# Designing a minibinder for ferrous iron transport protein A

The target is ferrous iron transport protein A from Staphylococcaceae.

Target sequence: MVNIANAEIGVTYRIVSLKTNNYYLKHRLRALGCREGSELSIHQKGLFKGPCTINIKGQHICIRNCDACDIHLENAYE

Starting binder: NIAKKKAIYSEDGNYIFVVESKEDLLEIIENKDEFEEDDEVMIDYNGVNVMINGKYFWIFDVRKLKFYEFKDDEEFEEKVKEVLKELQ

A model of the two together, with the target as the first chain:
């Protein structure tokens, strides 16, 4: 199953599940209008299980590896 | 201890700080030895995101879209101060 941590840079995905215990991140994403079904792409990934930066709703957001693993995705264009 | 008390989210080795001053950001970094090796720490100050995970460090500057990675504590701390100076 694809999540933010293992997704390909530059590919557009759709959020399938926002099941994260990081309620701060969840609230921040919802404040941007992000929800299940929203599109995102991976901008950059840090080495050594580092953070991922994503582009969503015209914003760049930094997501810790542990949070990235909990956000499940599917390819947006099939 | 002091660093952990400022977290807005803290659960089983996960710490999230959102700080409103450079001084608070630097204070957490100066006390990073209080975190365990597998703790995942993220600090957000004014569009600058700092992450600490064991021996590794990252800085993401949202405004410049610049991403820095470090294995060396001194290089990391120097870059943080440099980035913060650019914010005023």
């Amino acid at each position: 199953m694809v999540n933010i941590a293992n997704a390909e840079i530059g590919v557009t995905y759709r959020i399938v599940s926002l099941k994260t215990n990081n309620y701060y991140l969840k609230h921040r994403l919802r404040a941007l209008g992000c929800r299940e079904g929203s599109e995102l792409s991976i901008h950059q990934k840090g080495l050594f299980k580092g953070p991922c930066t994503i582009n969503i709703k015209g914003q760049h957001i930094c997501i810790r590896n542990c949070d990235a693993c909990d956000i499940h995705l599917e390819n947006a264009y099939e | 201890n002091i660093a952990k008390k400022k977290a807005i989210y803290s659960e089983d080795g996960n710490y999230i700080f959102v700080v409103e001053s450079k001084e608070d950001l630097l204070e957490i970094i100066e006390n990073k030895d209080e975190f365990e090796e597998d703790d995942e720490v993220m600090i957000d100050y004014n569009g600058v995101n700092v992450m600490i995970n064991g021996k590794y460090f990252w800085i993401f500057d949202v405004r410049k879209l610049k991403f820095y990675e470090f294995k060396d504590d001194e290089e990391f701390e120097e870059k943080v101060k440099e980035v913060l100076k650019e914010l005023q």

None of these binders has been made or tested, so all structures and binding effects are predictions.

## Asparagine 53 to arginine

What does a long, positive side chain do on binder strand 4?

Result: Predicted binding is essentially unchanged, and the starting design remains the current lead. Asn53 only grazes target Phe48 and Lys49, whereas arginine hydrogen-bonds to both backbones. Extra hydrogen bonds do not guarantee a gain.

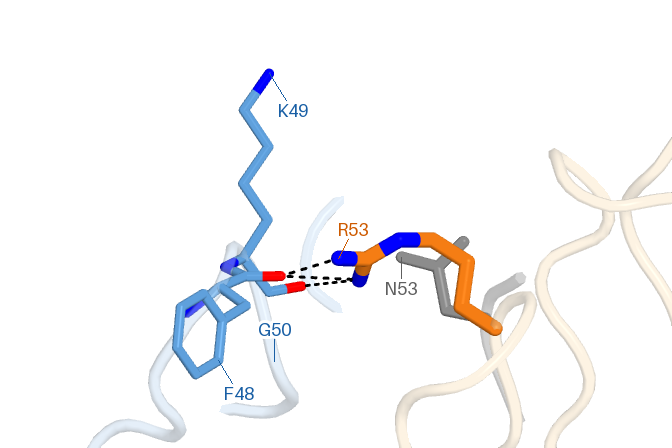
Asparagine 53 to arginine, with the old side chain gray, the new one orange and target Phe48, Lys49 and Gly50 blue. Each close-up shows one of several predicted models, with close polar atoms joined by dashes; the description keeps to bonds found in a majority of the models.

## Alanine 3 to lysine, isoleucine 16 to threonine, asparagine 53 to arginine, valine 62 to arginine

How does that arginine fare alongside three more polar replacements?

Result: This candidate is expected to be a stronger binder and becomes the current lead. On binder strand 2, Thr16 trades packing against target Tyr24 and Arg64 for a hydrogen bond to Arg64. Binder Arg53 bonds to the target's Phe48 backbone. In the binder's loops, Lys3 makes no lasting contact, while Arg62 rests against target His60 despite the like charge of target Arg28. No single mutation can take the credit.

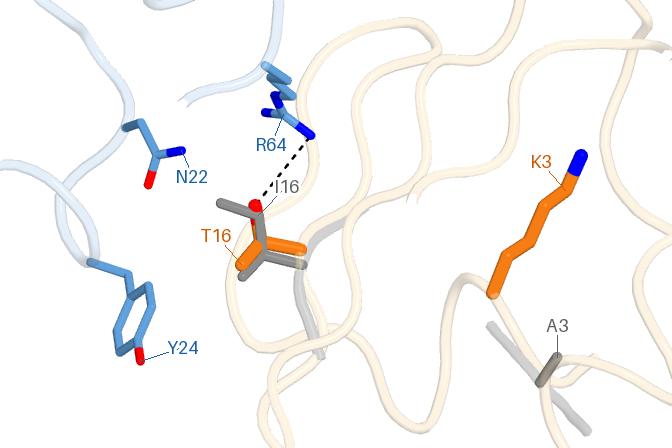
Isoleucine 16 to threonine and alanine 3 to lysine, with target Tyr24 and Arg64.

## Glutamate 40 to tryptophan, methionine 51 to isoleucine, arginine 53 to valine, tryptophan 58 to methionine

What follows from these changes across strands 3 to 5?

Result: The candidate is far less likely to bind, by the model, and cannot be reliably placed. The replaced residues touched target Arg64, Cys66 and the stretch from Phe48 to Pro51, but the cause cannot be isolated.

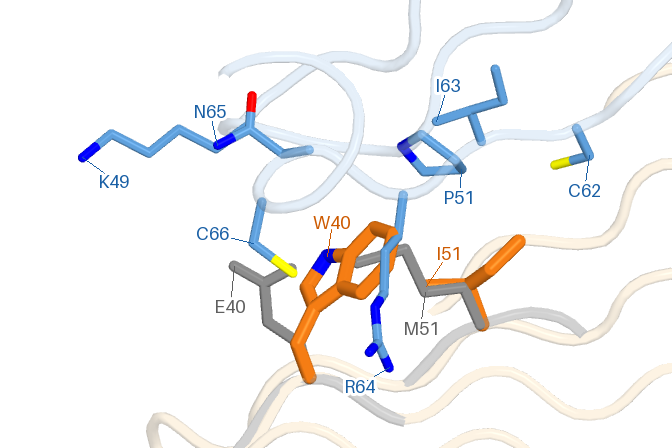
Glutamate 40 to tryptophan and methionine 51 to isoleucine, overlaid on the earlier pose, with target Pro51, Arg64 and Cys66.

## Glutamate 69 to arginine

Does reversing a charge on strand 6 matter?

Result: The mutation is predicted to diminish binding. Glu69 lies against target Gly46 and Leu47 and hydrogen-bonds to the Leu47 backbone, whereas arginine keeps only the Leu47 packing. That backbone probably needs a hydrogen-bond acceptor, which arginine's side chain cannot supply.

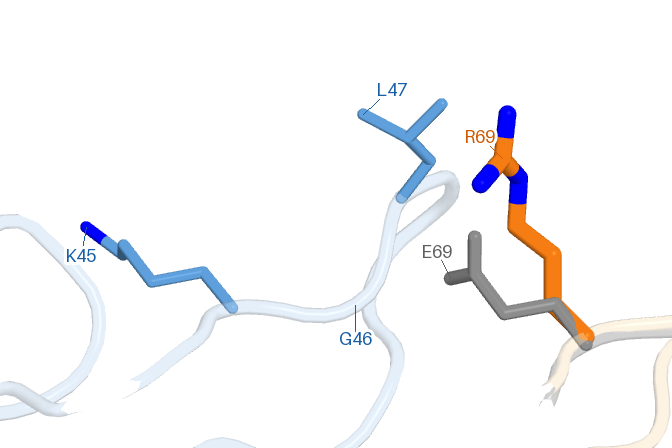
Glutamate 69 to arginine, with target Gly46 and Leu47.

## Tyrosine 15 to phenylalanine, arginine 53 to valine, arginine 62 to lysine, glutamate 69 to isoleucine

How does a more hydrophobic binder fare?

Result: A much weaker binder is expected, with no dependable placement. Valine and isoleucine cannot reproduce the side-chain hydrogen bonds to the backbone of target Phe48 and Leu47, a plausible but unproven cause.

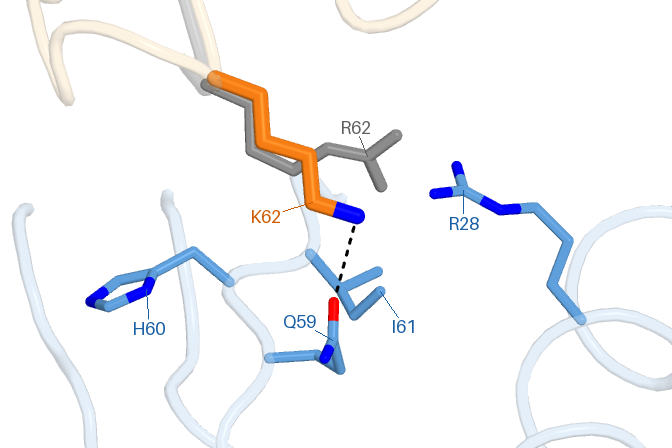
Arginine 62 to lysine, with target Arg28 and His60.

## Methionine 42 to tyrosine

What does an aromatic ring do on strand 3?

Result: Modelled binding holds steady, so the current lead stays. Tyrosine keeps methionine's contact with target Arg64, leaves Cys62 and hydrogen-bonds to Arg28. Meanwhile, binder Asp44 loses its links to target Tyr24 and Arg28, so gains and losses may cancel.

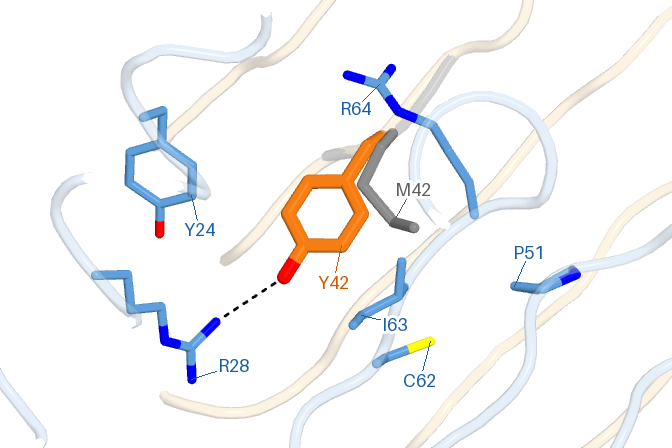
Methionine 42 to tyrosine, with target Arg28, Cys62 and Arg64.

## Threonine 16 to isoleucine, glutamate 40 to glutamine, glutamate 69 to aspartate, lysine 71 to phenylalanine

What happens when the original Ile16 returns in new company?

Result: These mutations are predicted to destabilize the complex severely, leaving its geometry uncertain. Losing the hydroxyl that bonds to target Arg64, and a negative charge near that arginine, may contribute.

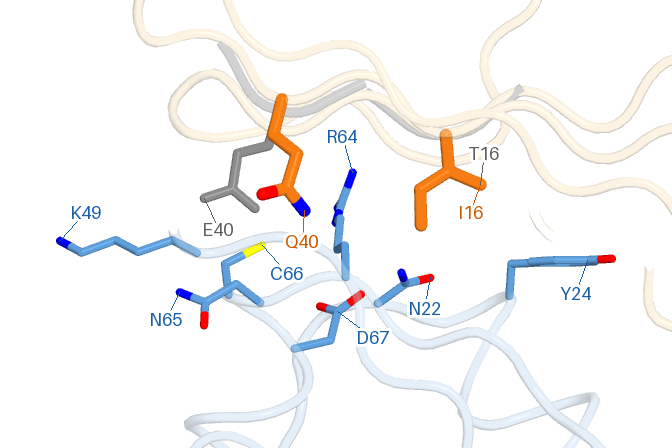
Glutamate 40 to glutamine and threonine 16 to isoleucine, overlaid on the earlier pose, with target Tyr24, Arg64 and Cys66.

## Glutamate 11 to arginine, asparagine 49 to alanine, arginine 62 to proline, phenylalanine 67 to tyrosine

How do changes to three strands and a loop combine?

Result: The candidate is expected to be a weaker binder. Binder position 11 loses its hydrogen bond to target Asn21, and position 62 leaves target His60. Binder Ala49 still touches target Cys62, and binder Tyr67 adds a backbone hydrogen bond to target Gln44 but loses Gly46. The losses apparently dominate.

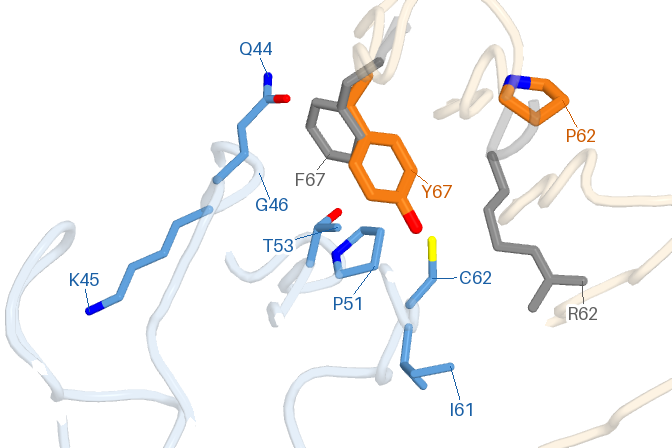
Phenylalanine 67 to tyrosine and arginine 62 to proline, with target Gln44, Pro51 and Thr53.

## Aspartate 44 to glutamate

Does one extra methylene on strand 3 matter?

Result: It is predicted to boost binding, making this the current lead. Glutamate retains aspartate's hydrogen bond to target Tyr24 and salt bridge with Arg28, and now also packs against Tyr24. The longer reach probably lets the same charge fit more snugly.

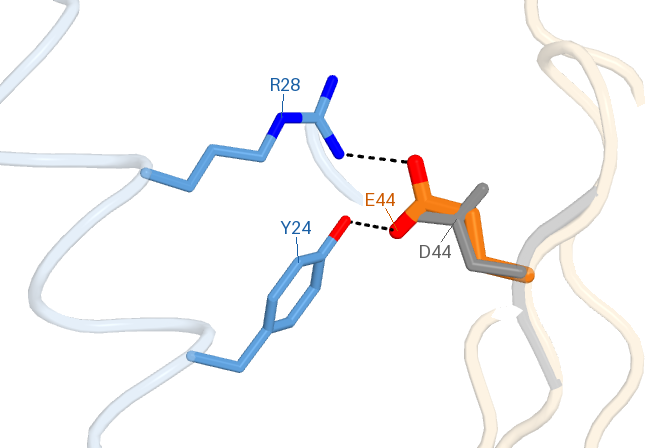
Aspartate 44 to glutamate, with target Tyr24 and Arg28.

## Tyrosine 9 to phenylalanine, asparagine 49 to glutamine, tyrosine 56 to phenylalanine, glutamate 69 to aspartate

What do four conservative mutations add up to?

Result: The candidate is about as likely to bind, by the model, and is not adopted. Both binder rings still touch the target, and binder Asp69 preserves the bond to target Leu47. Binder Gln49 gains a hydrogen bond to the target's Cys62 backbone, perhaps offset by reduced packing around target Arg64.

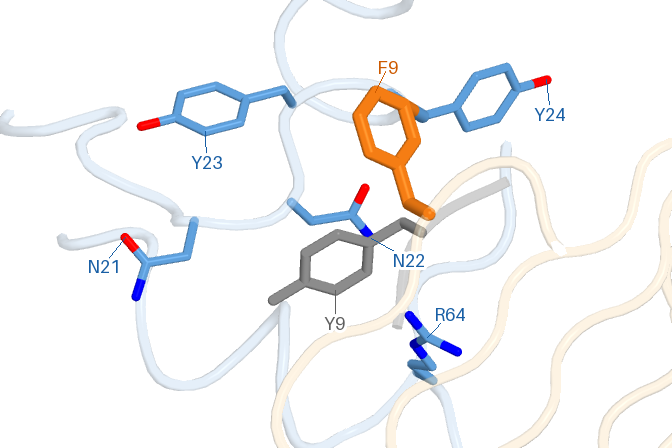
Tyrosine 9 to phenylalanine, with target Tyr23 and Tyr24.

## Tyrosine 9 to tryptophan

What does a larger ring do on strand 1?

Result: Little change in binding is predicted, and Tyr9 stays. Either ring covers target Asn21, Asn22 and Tyr23, so the added bulk seems to find nothing new.

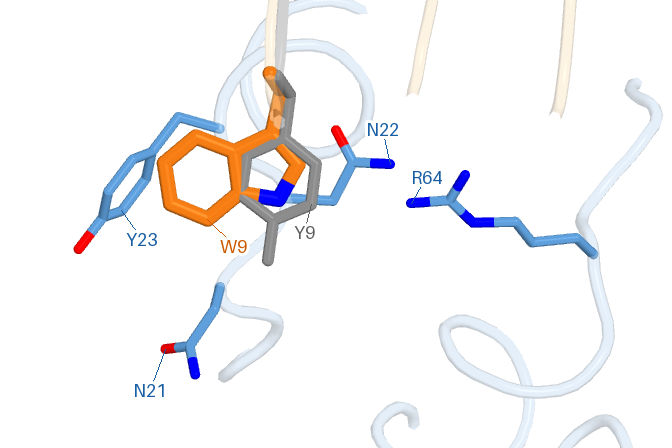
Tyrosine 9 to tryptophan, with target Asn21, Asn22 and Tyr23.

## Glutamate 40 to arginine, methionine 42 to phenylalanine, glutamate 69 to aspartate, lysine 71 to leucine

How does a set with a charge reversal on strand 3 fare?

Result: The complex is predicted to be about equally stable, so the current lead stands. The new residues largely preserve the old packing. Binder Arg40 loses hydrogen bonds to target Asn65 and Cys66, but its backbone still bonds to target Arg64.

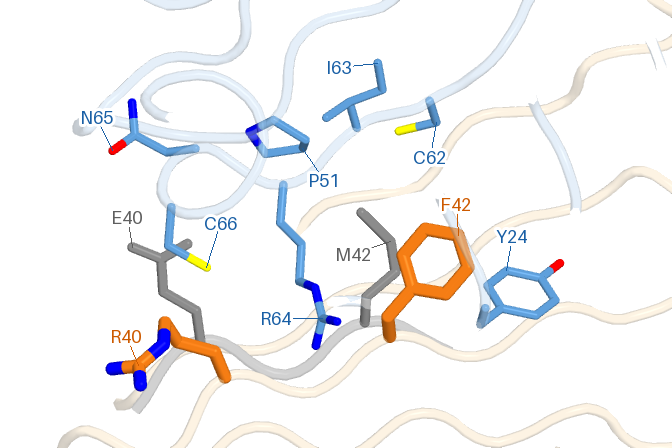
Methionine 42 to phenylalanine and glutamate 40 to arginine, with target Cys62, Arg64 and Cys66.

## Asparagine 1 to serine, aspartate 12 to lysine, glutamate 36 to aspartate, valine 83 to isoleucine

What comes of mutating three loop positions and helix 2?

Result: The set is predicted to stabilize the complex greatly and joins the current lead. None of these positions steadily touches the target, before or after. Elsewhere, binder Glu40 gains a salt bridge with target Arg64, and binder Arg53 a hydrogen bond to the target's Lys49 backbone, while other contacts disappear. The effect may be indirect; the contacts do not explain its size.

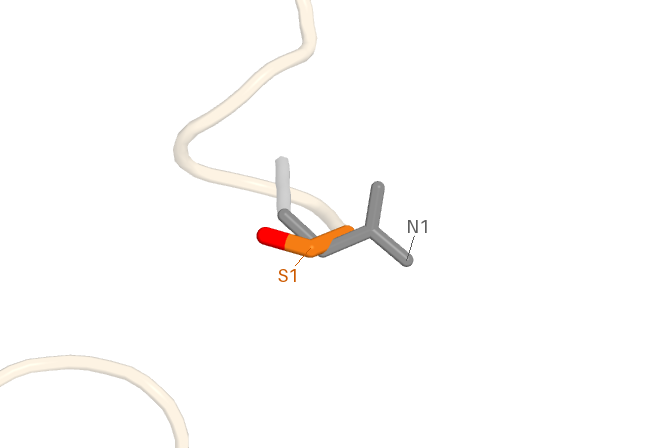
Asparagine 1 to serine, with the old binder overlaid on the new pose and no target residue near enough to draw.

## Arginine 53 to leucine

What does a hydrophobic residue do here on its own?

Result: Leucine is predicted to diminish binding sharply. It touches target Lys49 but cannot make arginine's hydrogen bonds to the Phe48 and Lys49 backbones. Asparagine also lacked them yet matched arginine in the starting design, so a nonpolar group beside polar backbone may be part of the cost. Both candidates with Val53 fit this reading.

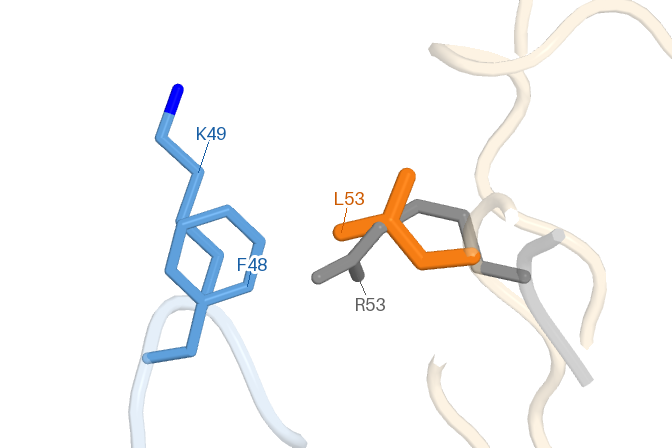
Arginine 53 to leucine, with target Phe48 and Lys49.

## Tyrosine 9 to phenylalanine, phenylalanine 60 to tyrosine, arginine 62 to glutamate, lysine 71 to arginine

How does a loop charge reversal combine with three conservative mutations?

Result: Binding is far less likely, by the model. Glu62 removes the like-charge pairing with target Arg28 but hardly reaches it. Binder positions 60 and 62 both lose target His60, and binder Glu40 loses its salt bridge, which may outweigh any electrostatic relief.

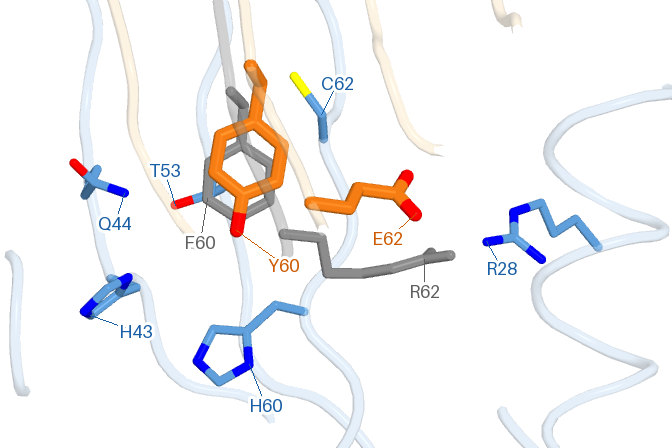
Phenylalanine 60 to tyrosine and arginine 62 to glutamate, with target Arg28, Thr53 and His60.

## Glutamate 44 to leucine, tyrosine 56 to glutamine, phenylalanine 60 to tyrosine, lysine 71 to isoleucine

What follows from replacing two charged and two aromatic residues?

Result: This is expected to be a much weaker binder. Leu44 still touches target Tyr24 but forfeits the hydrogen bond to it and the salt bridge with target Arg28. Binder positions 56 and 71 largely release target Phe48, and binder Tyr60 again misses target His60. Any of these losses could contribute.

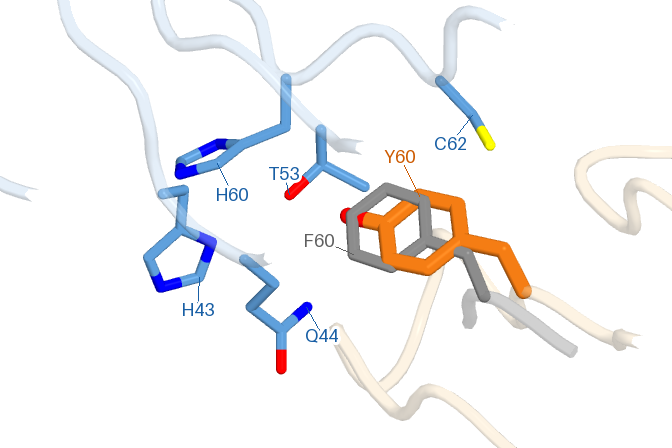
Phenylalanine 60 to tyrosine, with target Thr53, His60 and Cys62.

## What this target wants from a binder

The best design carries Ser1, Lys3, Lys12, Thr16, Asp36, Glu44, Arg53, Arg62 and Ile83, and is expected to be a far stronger binder than the starting one.

Final binder: SIKKKKAIYSEKGNYTFVVESKEDLLEIIENKDEFDEDDEVMIEYNGVNVMIRGKYFWIFDRRKLKFYEFKDDEEFEEKVKEILKELQ

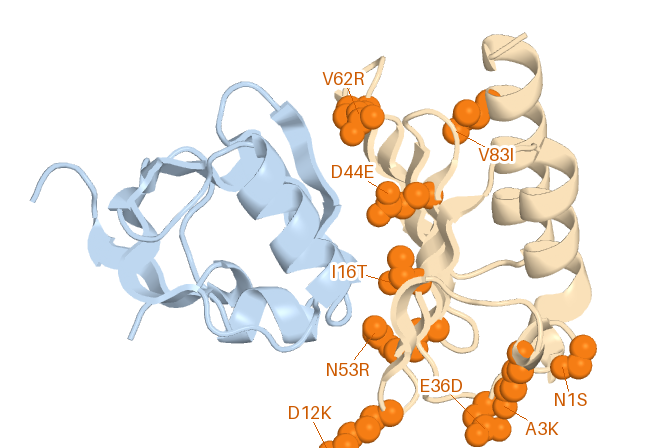
The final complex, with the target pale blue, the binder pale orange and side chains that differ from the start as orange spheres.

The predictions favor a sheet that combines hydrophobic packing with well-placed polar groups. Binder Met42, Met51, Trp58, Phe60 and Phe67 cover the target around Pro51, Thr53 and Cys62, while binder Tyr56 and Lys71 meet target Phe48. Binder Thr16 and Glu40 offer a hydroxyl and a carboxylate to target Arg64.

Single mutations give the clearest guidance. They favor glutamate at binder position 44 for target Tyr24 and Arg28, a polar residue such as arginine at 53, and an acid at 69 for the target's Leu47 backbone. Binder positions 9 and 42 accept several aromatic residues without predicted gain, and positions outside the interface are also worth exploring.

The predictions disfavor a hydrophobic residue at binder position 53 and arginine at 69. Less certainly, since the evidence comes from combined mutations, they argue against removing the acid at 44 or giving up packing against target His60 and Phe48.